Designing a nanobody against proteasome assembly chaperone 1

The surface this nanobody covers is made of several helical segments, the loops around them and an extended stretch near the target's amino terminus, with hydrophobic side chains lying among glutamates. The target is proteasome assembly chaperone 1 (psmG1) from Dictyostelium discoideum. All structures here are computed, so every effect on binding is a prediction and not a measurement.

Target sequence: MFGFEIQPVRSRNWEIEEEEDQEVVSVEIPKPSISFVNDNYKLEFNNNNDTPFNIIVSTNGSPSIFVKGCFESNQFDEIADISYSDIKPLKTTNTNTVLNNKCTVYRHKIEKSMIFITVQYDLPSERCFGFTELVLNTFKNVSQVLVLDKILNTHYLSQNYTHPIPPFTRAIFNSLFKNDYSLTPLESSNIIENLSASFLTICQVKYIPACSILNLYESHLNIESVQSFTPIVKSIYPQLFNNSSLKQEDITSQFKLMINALNKRNDKGMYM

Starting nanobody: QVQLQESGGGLVQPGGSLRLSCAASGFTFSSYWMSWVRQAPGEGREWVSSINSGGGSTWYADSVKGRFTIARDNVKNTLYLLMDSLKSDDTAVYYCARYTKSGWPLDYWGQGTQVTVSS

Folding the sequences together gives this model.
Amino acid sequence: MFGFEIQPVRSRNWEIEEEEDQEVVSVEIPKPSISFVNDNYKLEFNNNNDTPFNIIVSTNGSPSIFVKGCFESNQFDEIADISYSDIKPLKTTNTNTVLNNKCTVYRHKIEKSMIFITVQYDLPSERCFGFTELVLNTFKNVSQVLVLDKILNTHYLSQNYTHPIPPFTRAIFNSLFKNDYSLTPLESSNIIENLSASFLTICQVKYIPACSILNLYESHLNIESVQSFTPIVKSIYPQLFNNSSLKQEDITSQFKLMINALNKRNDKGMYM
Amino acid sequence: QVQLQESGGGLVQPGGSLRLSCAASGFTFSSYWMSWVRQAPGEGREWVSSINSGGGSTWYADSVKGRFTIARDNVKNTLYLLMDSLKSDDTAVYYCARYTKSGWPLDYWGQGTQVTVSS
């Protein structure tokens, strides 16, 4: 069986009808661009090479905090930036801040097949296909995609009377991804949205194994939400953890710093 | 109101050809990825082919690759499936379906058109 289990979707008709009800007008969707830090990377990735890449995409919030705090910046080269002309970067002088409004592409210095993409801006649903197409057209030989993403607890639909206590994780994956990691599948009543949906869709049609790890969280981010990714990523990509000089205390401190920064911003912007 | 209406199915001999059409209305067709999905009697639904919003990229299930061609006309708001070298295993109801703006799931489906390959 290739692809997702195919099912009729009745519960989403009114959302789509509300969006599309009156539209014959063509609306141009902004397109992303990628800018490499030097031409050597551009030539390397535009030429279909023999070594397949593993891509980890982290969305804004707890997923990107996990990636940036769990791995030292000296383990990775910044190789590219993915930008939109209408999304302005925020200037920072601190390499550990998550409040930069940027999407940065990193390559592991030792595990050179490992690519990280930290998406630290929020994308509207209509931009997610274009973003995903750019990524998978840029990196032409991809062996696997892992999306680290989140769902707000109030949007999660449990199949029983008792909800698990957040934070916890669920997985959704295409038919090409082998779940040898005992991941708990997302319950079928739930809807995948945004980058998780677009990556799983495009990976399926390109025959790329793909999995999305969804952290279910409360409105204020806590350290347990960020830490929930660690055992899963370590199980799938243990090589990322083999030679770290970081102590657990240092990782925890980095998570706390970034969580505090994000929670302060959310408090200031919660009326938005 | 989003609507998808398939046509062009019918009875055909093995090795024959058919062209399916799907007329789309009630949404900005050129902004959405589209798919063909089929369902054989007593079977689950099977993905057949997908096409991106501009028509520049196409994908096929291994079972139809090289025999089927997906296409779209964004001026006429029509999706096509050109089917060649038809086999008895291709007998199914064929559905036109739309992805959401960000991808799976397929959120709107047509009523389907029957394709029967019989000697």

Residues are numbered sequentially along each chain, not by an antibody scheme. Each variant is made from, and compared with, the best design so far, called the reference. CDR1, CDR2 and CDR3 are the nanobody's variable loops.

The first variant changes tryptophan 33 to methionine in CDR1. The tryptophan rests against the target's Phe129, Glu133 and Ile202. Predicted affinity is about the same, and the starting design remains the reference. The nanobody docks differently, with Met33 against target Phe4, so the tie does not show that methionine can do the ring's job in the same place.

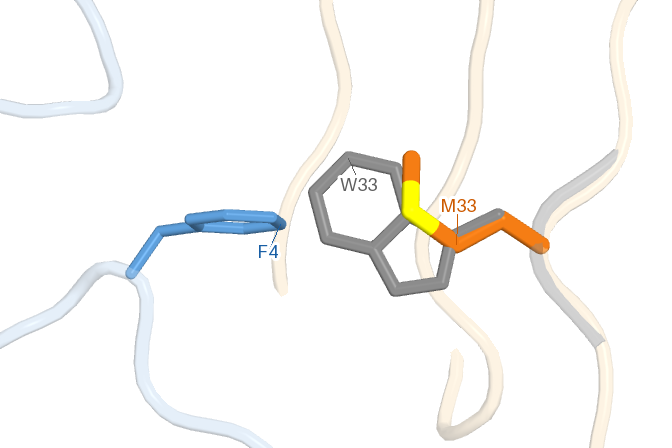
Tryptophan 33 to methionine near target Phe4, with the old binder laid onto the new pose, the old side chain gray, the new one orange and the target blue. In every panel, a dashed line is a polar contact in that particular model; some don't hold up in repeat predictions, and the text doesn't count them.

The next variant pairs tryptophan 59 to tyrosine in CDR2 with serine 102 to arginine in CDR3. Trp59 leans on target Val205. Ser102 nestles against target Ser125, Cys128 and Asn194 and hydrogen bonds to the backbone of Asn194 and Ser198. Predicted affinity is lower, and the pair is dropped. The model finds no reliable placement for the nanobody. Arginine may be too large for the serine's snug site, although this variant alone cannot separate the two substitutions.

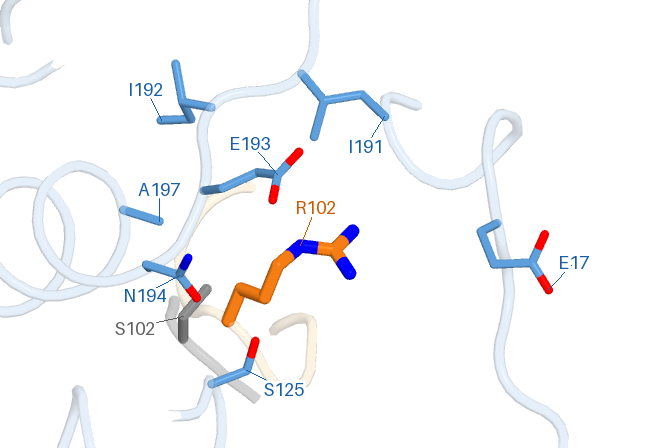
Serine 102 to arginine, with target residues including Ser125, Glu193 and Asn194.

Tryptophan 59 to tyrosine now comes with serine 57 to asparagine, also in CDR2. Ser57 has no lasting contact with the target, while Trp59 meets its Val205. Predicted affinity is far higher, and this variant becomes the reference. In a shifted pose, Asn57 hydrogen bonds to target Glu133, and Tyr59 lies against both Val205 and Lys206. An amide donor suits a carboxylate, and a tyrosine ring can rest along a lysine's carbon chain, so either could contribute. The result also points to Arg102 as the likely problem in the previous variant.

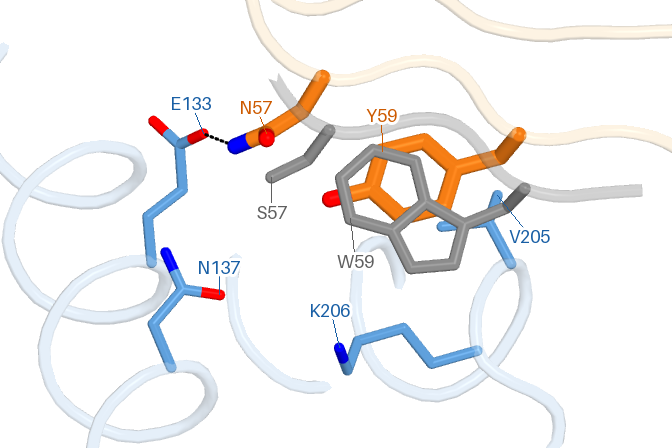
Tryptophan 59 to tyrosine and serine 57 to asparagine, with target Glu133, Asn137, Val205 and Lys206.

Another variant returns asparagine 57 to serine and changes threonine 100 to valine in CDR3. Asn57 bonds to target Glu133, and Thr100 only grazes target Phe129. Predicted affinity decreases, so the reference stands. The nanobody sits differently, with Ser57 just reaching target Glu193 and Val100 making no stable contact. The lost hydrogen bond is a tempting explanation, but removing threonine's hydroxyl could instead disturb the shape of CDR3.

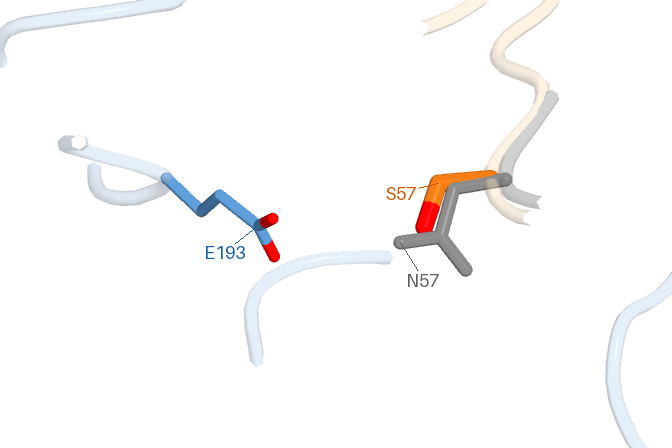
Asparagine 57 to serine near target Glu193, with the old binder laid onto the new pose.

Tryptophan 33 to tyrosine, threonine 100 to phenylalanine and glycine 103 to leucine arrive together. Trp33 covers target Phe129, Glu133 and Ile202. Thr100 and Gly103 both brush Phe129, and Gly103 also skims target Ala197 and Thr201. By the model, this variant is about as likely to bind as the reference, which is retained. In a different pose, Tyr33 hydrogen bonds to target Glu193, Leu103 presses on target Phe129, Glu193 and Ala197, and Phe100 scarcely reaches target Ser188. The new contacts appear to replace the old arrangement without improving on it.

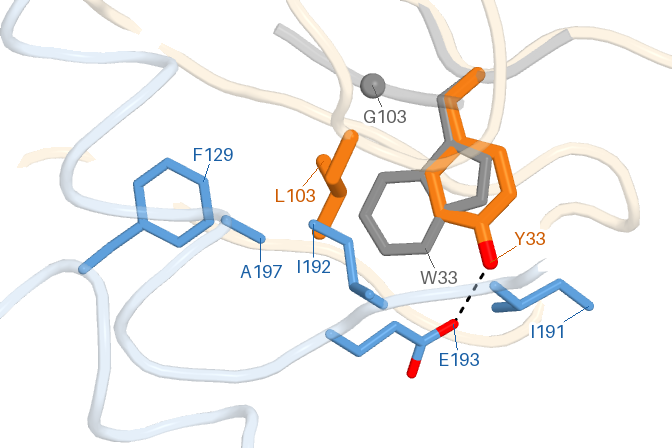
Glycine 103 to leucine and tryptophan 33 to tyrosine, overlaid in the new pose near target Phe129, Glu193 and Ala197.

The following variant changes serine 31 to arginine in CDR1, with glycine 54 to aspartate and glycine 55 to serine in CDR2. Ser31 lightly touches target Ile29, and neither glycine has a steady partner. Predicted affinity is essentially unchanged, and the set is not adopted. Arg31 hydrogen bonds to the backbone of target Val24 and Val27 and lies against Val24 and Ile29, while Asp54 and Ser55 stay unengaged. The nanobody also gains contacts with target Trp14 and Val25, but its Asn57 loses the bond to Glu133. Gains and losses may cancel.

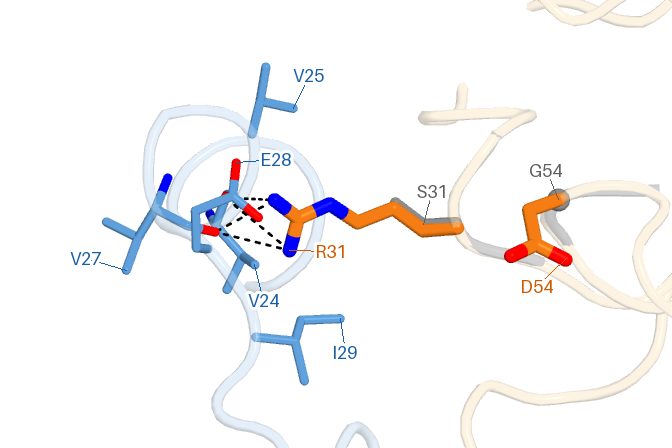
Serine 31 to arginine and glycine 54 to aspartate, overlaid in the new pose near target Val24, Val27 and Ile29.

Next is serine 50 to threonine, at a CDR2 position that only just reaches target Val205. Predicted affinity increases, and Thr50 joins the reference. The pose shifts, and the threonine now sits against Val205. Its extra methyl group probably fills a small gap beside that hydrophobic side chain while preserving the hydroxyl. Because the substitution comes alone, the gain can be assigned to it.

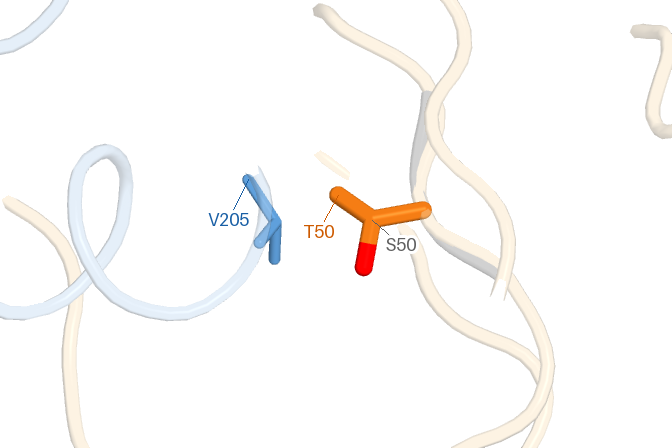
Serine 50 to threonine beside target Val205, with the old binder laid onto the new pose.

A further variant combines serine 31 to isoleucine with tyrosine 99 to histidine, glycine 103 to phenylalanine and tryptophan 104 to leucine in CDR3. Tyr99 rests on target Phe129 and Thr201, and the backbone of Trp104 bonds to Thr201. Ser31 grazes target Ile29, as Gly103 does Phe129, Ala197 and Thr201. Predicted affinity is far lower, and none is kept. The nanobody docks another way, with Ile31 free and Phe103 against target Ile172 and the stretch around Glu187. His99 and Leu104 still reach Thr201, and Leu104 meets Ala197, but His99 misses Phe129. Moving bulk around within CDR3 plausibly spoils its fit, though no single substitution can be blamed.

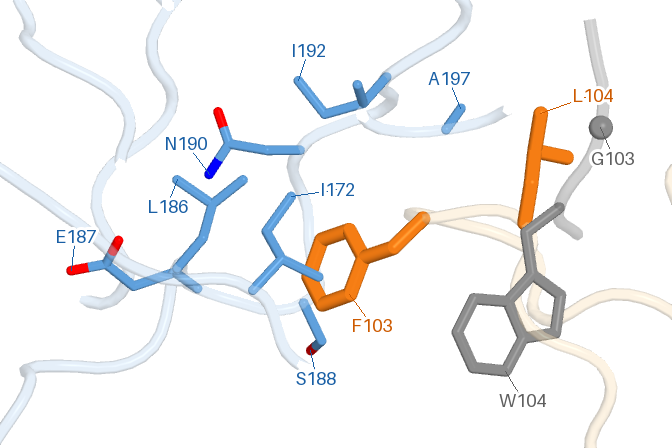
Tryptophan 104 to leucine and glycine 103 to phenylalanine, with target residues including Ile172, Leu186 and Ala197.

Asparagine 57 to serine is now made alone, replacing the side chain that bonds to target Glu133. Predicted affinity holds about level, and the reference keeps Asn57. Ser57 retains only a faint contact with Glu133, but the pose shifts and the nanobody's backbone gains hydrogen bonds to target Ile6, Glu18 and Glu23, which may compensate. With Thr50 present, the asparagine seems dispensable. That hints that Tyr59 contributes to the earlier large gain, and Val100 to the loss that follows it.

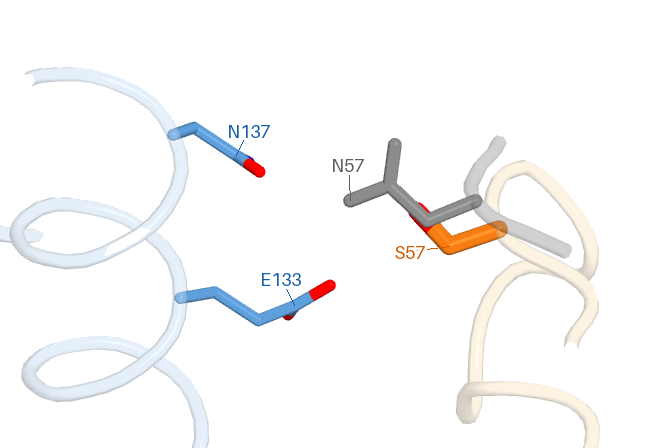
Asparagine 57 to serine, with target Glu133 and Asn137.

Within CDR3, the next variant takes tyrosine 99 to methionine, glycine 103 to tyrosine and tryptophan 104 to tyrosine. All three original residues touch target Thr201, Gly103 only lightly, and Tyr99 also lies on target Phe129. By the model, the variant is far less likely to bind, and it is discarded. No dependable pose emerges, so contacts cannot explain the loss. These same three positions change in the earlier steep drop, suggesting that the loop relies on at least one of the original residues.

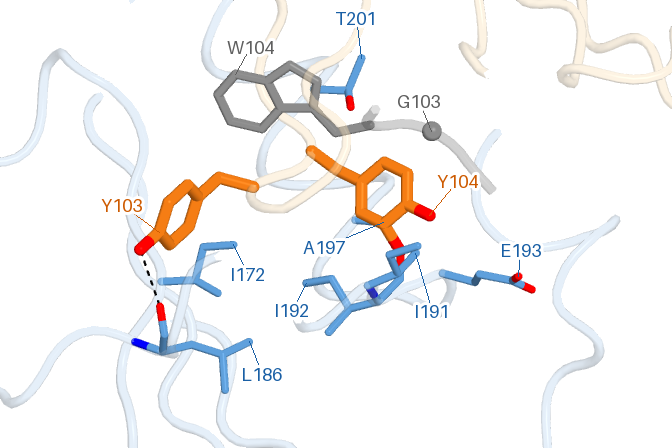
Tryptophan 104 to tyrosine and glycine 103 to tyrosine, with target residues including Ile172, Ile192 and Thr201.

Serine 31 to arginine, glycine 54 to aspartate and glycine 55 to serine return, now with asparagine 57 to serine. In the reference, Ser31 brushes target Ile29, the glycines have no steady contact, and Asn57 bonds to target Glu133. Predicted affinity is slightly higher, and all four enter the reference. Arg31 again bonds to the backbone of target Val24 and Val27 and lies along Val24 and Ile29. Asp54 grazes target Lys31, Ser57 grazes Glu133, and Ser55 remains free. Arginine's reach and hydrogen bond donors suit exposed backbone, but the same contacts bring no net gain earlier, so any benefit seems to depend on the surrounding sequence.

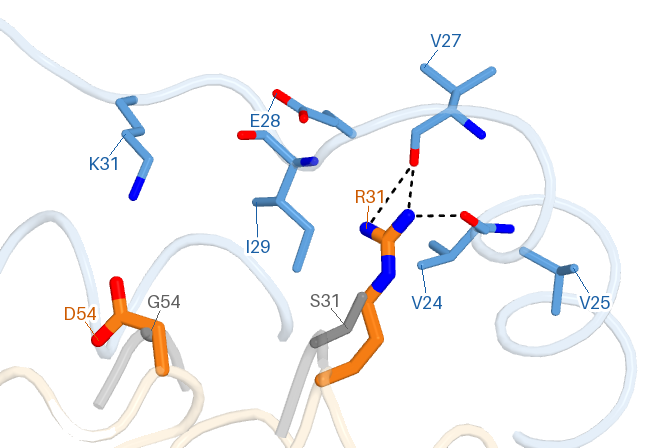
Serine 31 to arginine and glycine 54 to aspartate, with target residues including Val24, Val27, Ile29 and Lys31.

Tyrosine 108 to leucine alters the end of CDR3, where the tyrosine makes glancing contact with target Arg10. Predicted affinity decreases slightly, and Tyr108 stays. Leu108 meets target Asn13 and bonds through its backbone to target Ser11, and other contacts form with target Pro8 and Glu18. However, nanobody Asn52 loses its hydrogen bond to target Glu133, and Lys101 its salt bridge to target Glu20. Those polar pairings may be worth a little more than what replaces them.

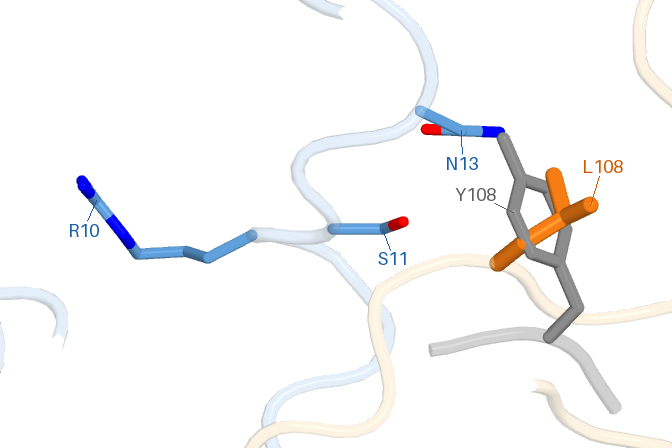
Tyrosine 108 to leucine, with target Arg10, Ser11 and Asn13.

Threonine 100 to tryptophan is then paired with tryptophan 104 to methionine. Thr100 skims target Phe129, while Trp104 in this reference lies among target Phe4, Ile6, Ile172 and Ile192 and keeps its backbone bond to Thr201. Predicted affinity decreases sharply, leaving the reference as it is. In a different pose, Met104 rests on target Asn174 and Ser175, and Trp100 finds no stable partner. Losing a broad ring from a hydrophobic cluster is a likely cause, though Trp100 could also distort the loop.

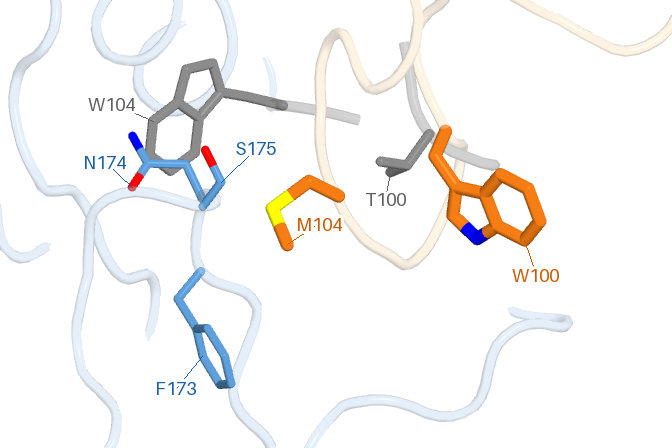
Tryptophan 104 to methionine and threonine 100 to tryptophan, overlaid in the new pose near target Phe173, Asn174 and Ser175.

Leucine 106 to tyrosine changes a CDR3 residue with no lasting target contact. Predicted affinity is far lower, and Leu106 is kept. The model cannot place this variant with confidence, and the contacts offer no explanation. The leucine may support CDR3 from within, in a space that does not suit a larger, more polar ring.

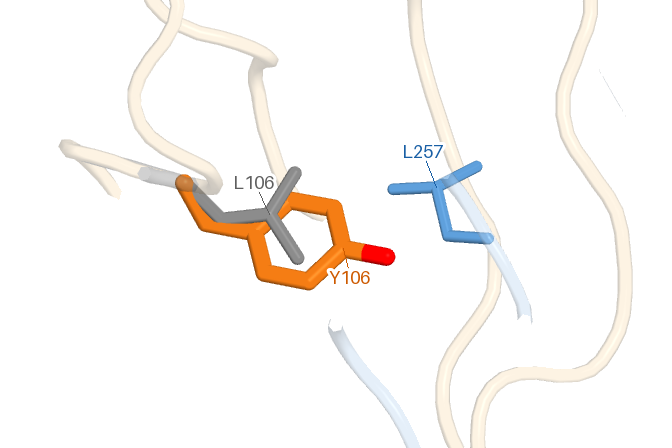
Leucine 106 to tyrosine with target Leu257, the old binder laid onto the new pose.

The best design overall carries serine 31 to arginine, serine 50 to threonine, glycine 54 to aspartate, glycine 55 to serine and tryptophan 59 to tyrosine, with position 57 back at its original serine. Its predicted affinity is far higher than the starting design's, and its interface is modeled with confidence.

Final nanobody: QVQLQESGGGLVQPGGSLRLSCAASGFTFSRYWMSWVRQAPGEGREWVSTINSDSGSTYYADSVKGRFTIARDNVKNTLYLLMDSLKSDDTAVYYCARYTKSGWPLDYWGQGTQVTVSS

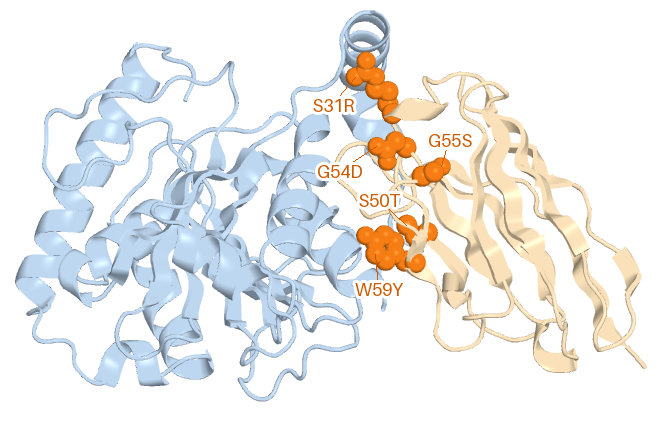
The whole final complex, with the target pale blue, the nanobody pale orange and the side chains that differ from the start as orange spheres.

The predictions favor a binder that surrounds target Val205 with closely fitting side chains: Trp47, a threonine at 50 and a tyrosine at 59 that also reaches target Lys206. The aromatic Trp33 and Tyr99 cover target Phe129, although position 33 accepts other residues in other poses. Positive or hydrogen-bonding groups meet the target's acids, with Arg98 at Glu17, Lys101 at Glu20, Tyr32 at Asp21 and Asn52 at Glu133. Arginine at 31 may add a little, and either serine or asparagine serves at 57.

In CDR3, the predictions favor what is already there: a small Ser102 against the target's backbone, a large hydrophobic Trp104 by target Ile172 and Ile192, and Leu106 despite its lack of contacts. They disfavor arginine at 102, tyrosine at 106, and combinations that shrink Trp104 while adding aromatic bulk at 100 or 103.